The target is a Swt1-like HEPN domain-containing protein from an unclassified Cenarchaeum.

Target sequence: MASTRSGAPNRTDVTPSDSDVLDIFEKLFRDFIVKRLSAIPDWEKRYLPPEIQESSKARHAQEKKMADVLNKPDYTILEYINFDAYCKIITRRDTWSEHFESIFQIKNVFTYKMDVIQSLRNDIRHGRRLNHVNRLRLRLHCYDLISQIYEHQRPNFRRRALEKKLGLVPPQ

Starting minibinder: SDLEEELRMLGALRRLAVWFARVVAEHHARRAGLSDEEAERHVERQVDKVNDFFDEMEAEERAAR

Co-folded model of the target and the binder:
Amino acid sequence: MASTRSGAPNRTDVTPSDSDVLDIFEKLFRDFIVKRLSAIPDWEKRYLPPEIQESSKARHAQEKKMADVLNKPDYTILEYINFDAYCKIITRRDTWSEHFESIFQIKNVFTYKMDVIQSLRNDIRHGRRLNHVNRLRLRLHCYDLISQIYEHQRPNFRRRALEKKLGLVPPQ
Amino acid sequence: SDLEEELRMLGALRRLAVWFARVVAEHHARRAGLSDEEAERHVERQVDKVNDFFDEMEAEERAAR
């Protein structure tokens, strides 16, 4: 029984900061959205709201000037979409029905989870410590959204069995 | 590769699930008034259950290749 956790790199023992949780979530969520939308011809014109197209192009142009000065890679427009814009993009009627409803199912529930994550993200970015309940909320909603994405990609994922172990299903 | 990408996604989901489970288990141990040693064992048991689930999932993904 003396097996140590240091010998199993895939078994995470470190207590993460709230920023660590958010960083993992944001990267996975952004990568998924970018991959799903970019595979669609003319997705920018079809699915980006005009105001997001304008702001993203402006940010891209401004960052391109700095990228040239600093010799940085030329990133795509998708890299310049603010995190708070993703909920607007995803929940547009045609975008939602065609590409995201099968994953997240209930628009208002998805929107609520994203709103909570965005609010907590703002606190974290301002250096505020989350209270205990909000630490749980952040971790729960980040887990929920990523698990929905994964389940969509892998239907044999036994999400219910995992959630019983996590205590998300009452012991009834 | 497709396997490598799959294992990266599964590993990230494991981290989110373990991190959530740890906070829940720590909360429960504190409310139960456990000693530091008892709390550590309780947390470790809960985290081990979650890691075992993901170890099984990873094994299934590797066997499918």

All structures and binding outcomes here are computational predictions, not laboratory measurements.

## Mutant 1: E5V+D55G

The model predicts that E5V+D55G weakens the interface relative to the starting design, which remains the current lead. In binder helix 1, valine cannot keep the salt bridge from E5 to target K35, and neighboring E6 loses its hydrogen bond and packing with target Y150. Position 55 has no stable target contact either way, though glycine may loosen helix 2. The two effects cannot be separated.

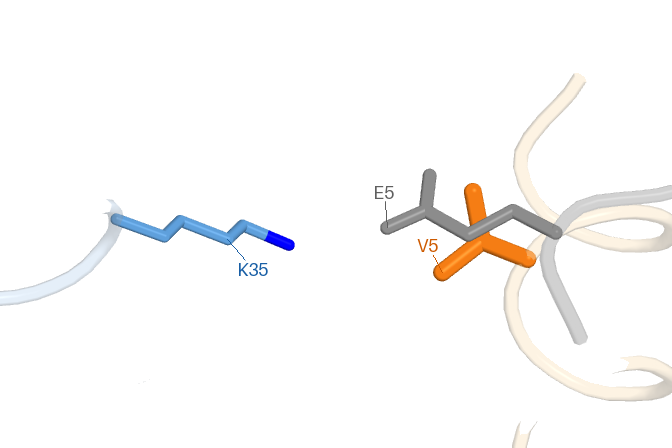
E5V beside target K35, with the old side chain in gray, the new one in orange and the target residue in blue. Throughout, dashed lines are the polar contacts of just the one model drawn; the text counts only contacts that most of the models share.

## Mutant 2: L16R

With L16R, the binder is expected to bind far more weakly than the current lead. L16, in helix 1, rests against target I24, C142, Y143 and I146, whereas the mutant cannot be placed reliably on the target. Burying a charge in this nonpolar patch is the likely problem.

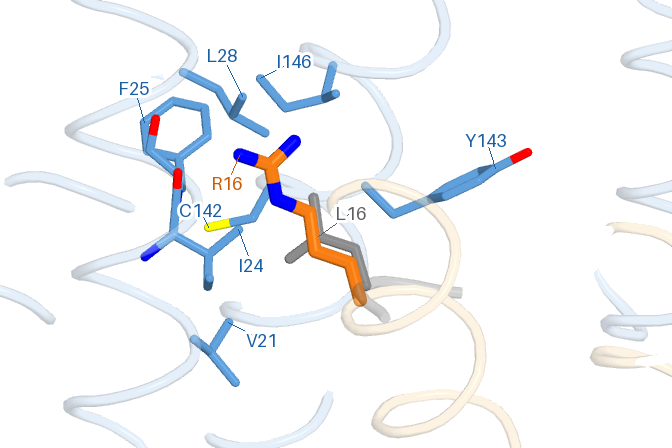
L16R, overlaid on the earlier design's pose, among target I24, C142, Y143 and I146.

## Mutant 3: F53A

The binder bearing F53A underperforms the current lead in the model. F53 reaches from helix 2 to target F157, R158, L162 and K165, while alanine only grazes L162. Binder E56 also loses its salt bridge to target R158. New contacts from binder R30 to target H132 and binder V50 to target L166 apparently do not make up for these losses.

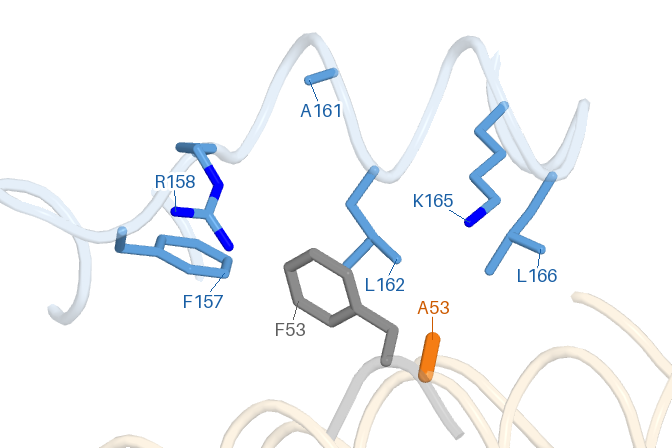
F53A facing target F157, R158, L162 and K165.

## Mutant 4: E44W

Compared with the current lead, E44W is predicted to roughly preserve affinity, and it is not adopted. E44, in helix 2, has no lasting contact with the target, and tryptophan merely brushes target A8 and R11. A large ring probably adds little without a surface to settle against.

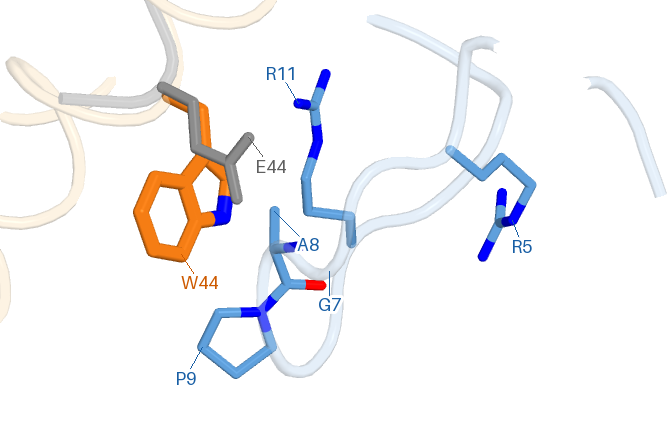
E44W near target R5, A8, P9 and R11.

## Mutant 5: E44D

In the model, E44D leaves the interface about as strong as that of the current lead, which keeps E44. Aspartate retains the negative charge on a shorter side chain, and neither residue engages the target. Together with the tryptophan result, this suggests a tolerant, peripheral position.

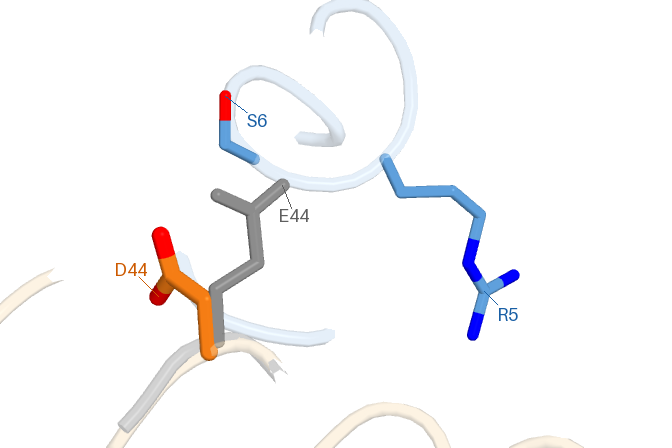
E44D with target R5 and S6.

## Mutant 6: W19F

The W19F binder is predicted to bind more strongly than the current lead and replaces it. W19, in helix 1, lies against target P16, D20, V21 and I24. Phenylalanine keeps the nonpolar partners and, in this structure, drops D20. The smaller ring may fit this surface more easily, but no added contact accounts for the gain.

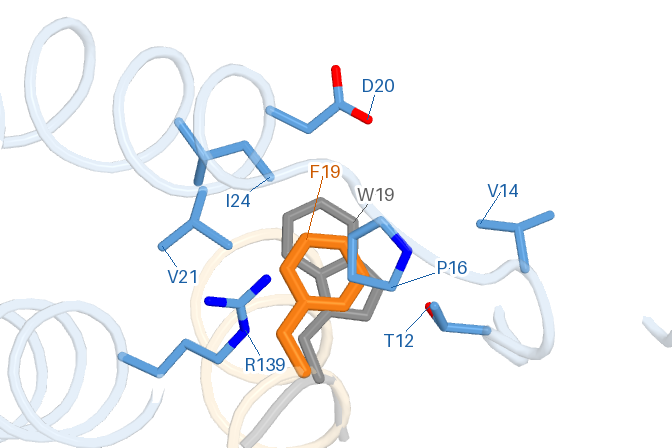
W19F beside target P16, D20, V21 and I24.

## Mutant 7: R30F+V50W

The binder bearing R30F+V50W falls far below the current lead in predicted binding. In helix 1, F30 gives up the faint contact between R30 and target H132. In helix 2, V50 only skims target L162 and L166, whereas W50 presses against both, as well as Y143 and L168.

Meanwhile, binder F20 loses target L166 and binder F54 loses target L162. Tryptophan may therefore gain its contacts by crowding out its neighbors, although R30F could share the blame.

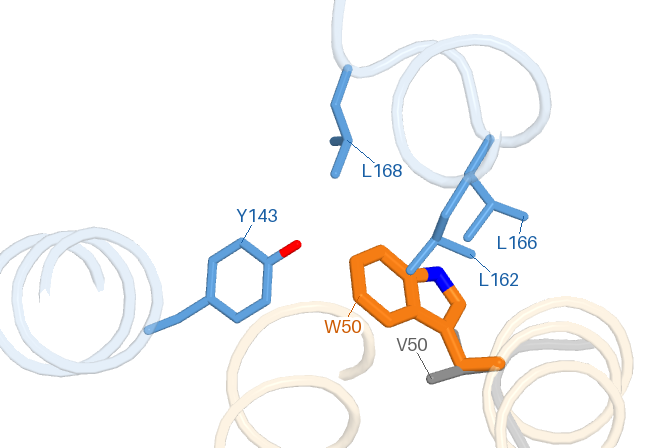
V50W among target Y143, L162, L166 and L168.

## Mutant 8: M9F+M57I

Relative to the current lead, M9F+M57I is predicted to enhance affinity, and both changes are carried forward with W19F. In helix 1, M9 contacts target I149 and Y150, and F9 extends this to L28 and I146. In helix 2, I57 meets target F157 just as methionine does. Fuller coverage of a hydrophobic patch by the ring is a plausible explanation, but neither change is tested alone.

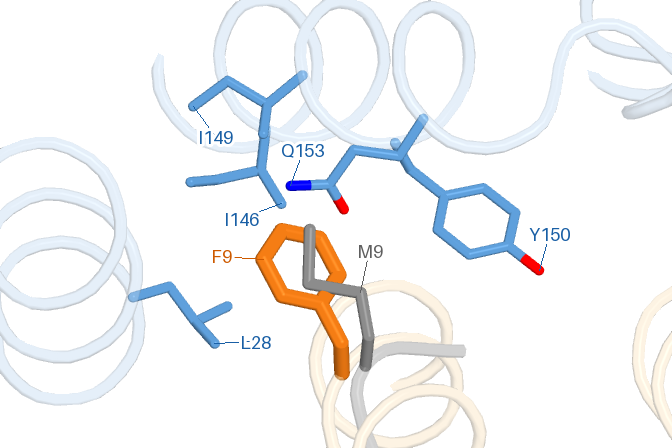
M9F with target L28, I146, I149 and Y150.

## Mutant 9: E6K

The model indicates that E6K weakens the interface of the current lead. E6, early in helix 1, lies against target Y150 and R154, hydrogen bonding to the first and forming a salt bridge with the second. Lysine retains only the packing with Y150, and its positive charge presumably suits R154 poorly.

The binder also shifts. Its R14 and R15 pick up contacts near the target's N-terminus, while its A12 leaves target L28 and its R15 and L16 leave target I24.

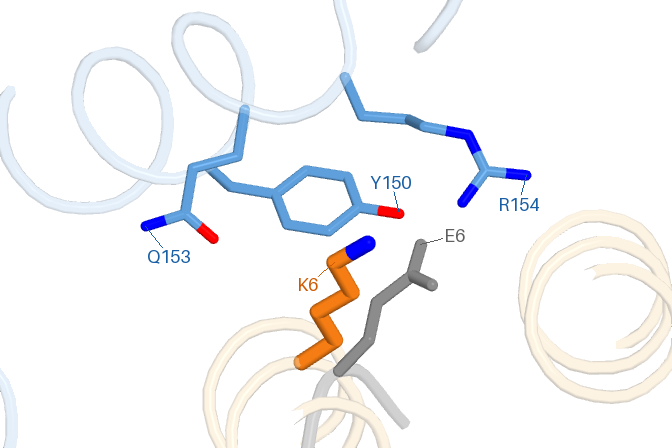
E6K next to target Y150, Q153 and R154.

## Mutant 10: L16P

With L16P, computed binding is far weaker than that of the current lead. The leucine's hydrophobic contacts around target I24, Y143 and I146 give way to a complex with no dependable arrangement. Proline offers less nonpolar surface and lacks the backbone NH that a helix needs. Like the arginine result, this suggests that the site needs a hydrophobic side chain on a regular helix.

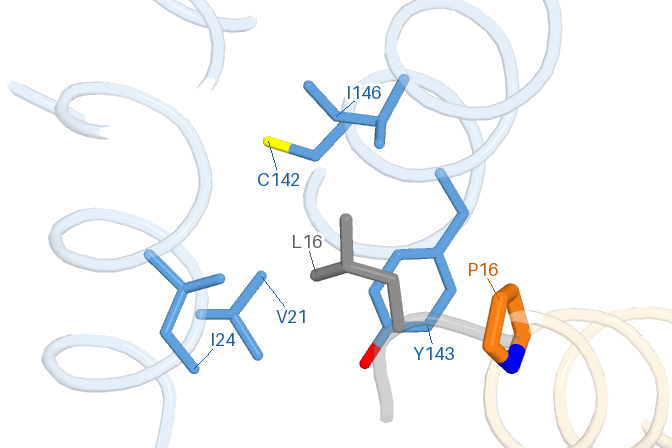
L16P facing target V21, I24, C142, Y143 and I146.

## Mutant 11: R30Q+N51L

The binder carrying R30Q+N51L is predicted to underperform the current lead. Q30 loses the arginine's light touch on target H132. In helix 2, N51 is in marginal contact with target T12, while L51 leans on target R11. Binder L16 also loses target C142. Both mutants that replace R30 fare poorly, but each has a second change, so the role of R30 remains unresolved.

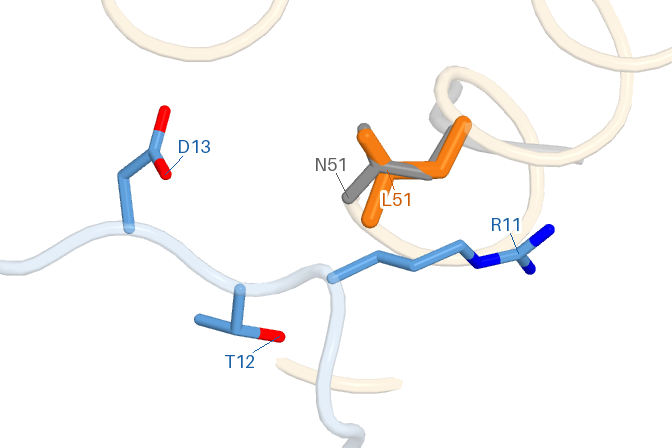
N51L near target R11, T12 and D13.

## Mutant 12: D52Y

D52Y is expected to leave affinity close to that of the current lead and is not retained. Neither aspartate nor tyrosine makes a persistent target contact from this helix 2 position. Although it adjoins binder F53, successive helical residues point about 100 degrees apart, which probably keeps the new ring out of the interface.

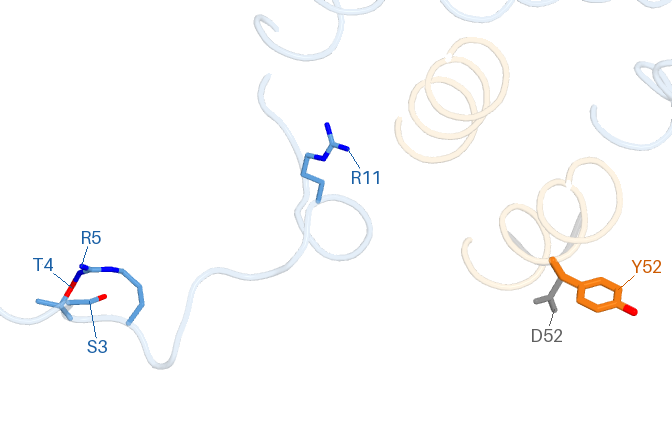
D52Y with target S3, T4, R5 and R11.

## Mutant 13: F20L

According to the model, F20L strengthens the interface, and this mutant becomes the current lead. F20, in helix 1, contacts target L136, R139, L140, L166 and L168. Leucine keeps R139 and L140, releases the others and adds Y143. Nearby, binder L16 trades target C142 for V21. A smaller hydrophobic side chain may let the helix seat more comfortably, even though it reaches less of the target.

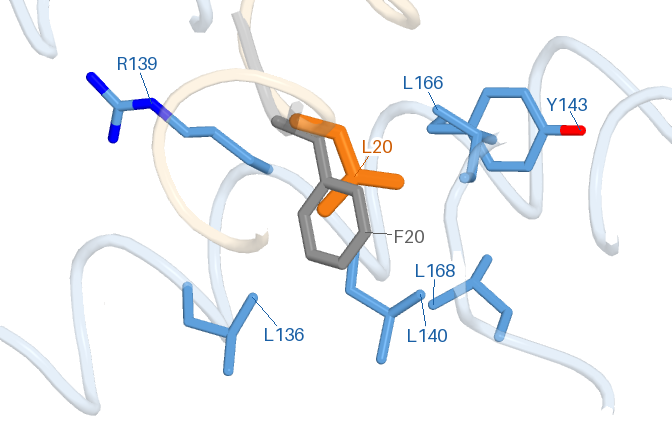
F20L among target L136, R139, L140, Y143, L166 and L168.

## Mutant 14: A12P

The A12P binder is computed to bind more weakly than the current lead. Alanine and proline both sit against target L28, so the contacts do not explain the decline. Because position 12 lies within helix 1, backbone strain from proline is a reasonable inference.

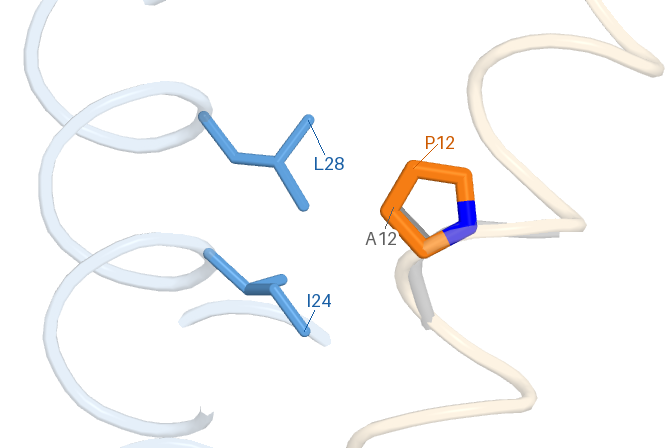
A12P beside target I24 and L28.

## Mutant 15: L20S

The binder bearing L20S performs far worse than the current lead in the prediction. Serine exchanges the leucine's packing against target R139, L140 and Y143 for a hydrogen bond to the backbone of R139. Binder L16 loses target V21, while binder V50 gains target L166. The benefit of a smaller residue at position 20 seems to depend on keeping enough nonpolar bulk, which a hydrogen bond does not replace.

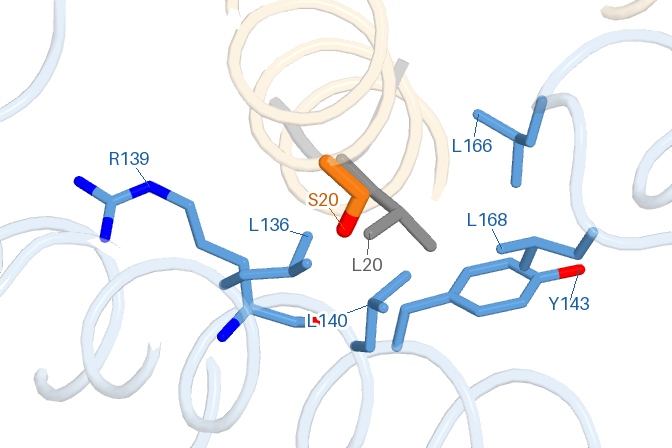
L20S facing target R139, L140 and Y143.

## Mutant 16: A12F+L20G

Compared with the current lead, A12F+L20G is predicted to reduce affinity sharply. Binder A12 touches only target L28, whereas F12 also reaches V21, I24, F25, C142 and I146. G20 loses all the contacts of leucine. The binder moves, breaking the hydrogen bond from its E6 to target Y150, and its R15 and L16 leave target I24 for other partners.

An emptied site at position 20 fits the serine result, but the bulky F12 may also push the helix out of place.

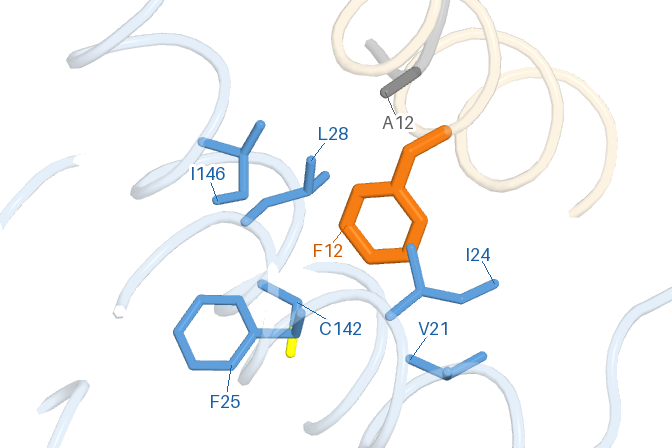
A12F among target V21, I24, F25, L28, C142 and I146.

## Mutant 17: L13S+F53A

The model finds that L13S+F53A greatly weakens the interface of the current lead. L13, in helix 1, nestles among target Y143, I146, S147, Y150 and F157, while binder F53 covers the adjoining patch around target F157 and L162. With both replaced, no credible binding position emerges. F53A alone is harmful in the starting design, and losing a second hydrophobic anchor probably compounds the damage, though L13S is not tested separately.

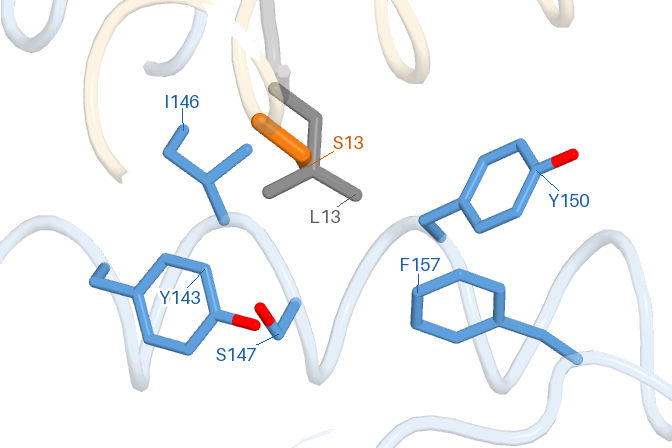
L13S with target Y143, I146, S147, Y150 and F157.

## Final design

The best design is mutant 13, which carries M9F+W19F+F20L+M57I. Its interface is modelled with confidence, and its predicted binding is far better than that of the starting design.

Final sequence: SDLEEELRFLGALRRLAVFLARVVAEHHARRAGLSDEEAERHVERQVDKVNDFFDEIEAEERAAR

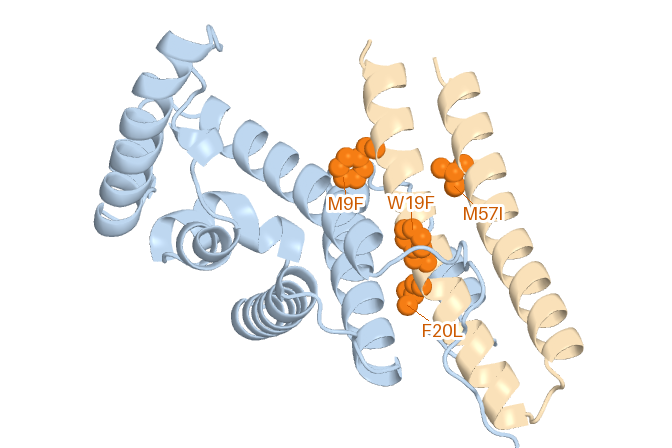
The final complex, with the target in pale blue, the binder in pale orange and the side chains that differ from the start as orange spheres.

## What the predictions favor

The predictions favor a continuous hydrophobic face on binder helix 1. L13 and L16 form its center against target Y143 and I146, and F9, adopted together with I57, spans target L28 to Y150. Fit appears to matter more than size: phenylalanine is preferred to tryptophan at binder position 19, and leucine to either phenylalanine or serine at position 20. On helix 2, the aromatic F53 is favored over alanine against target F157 and L162.

Around this core, the modelled binder presents acidic residues to a basic rim: E5 to target K35, E6 and E61 to target R154, and E56 and E60 to target R158. Of these, only E6 is tested alone, and reversing its charge is unfavorable.

The predictions argue against charged or very small residues at the hydrophobic anchors, and against proline within helix 1. Large aromatics at binder positions 12 and 50 are suspect despite their added contacts, although that evidence comes from paired changes. The changes tried at peripheral positions 44 and 52 offer no predicted gain.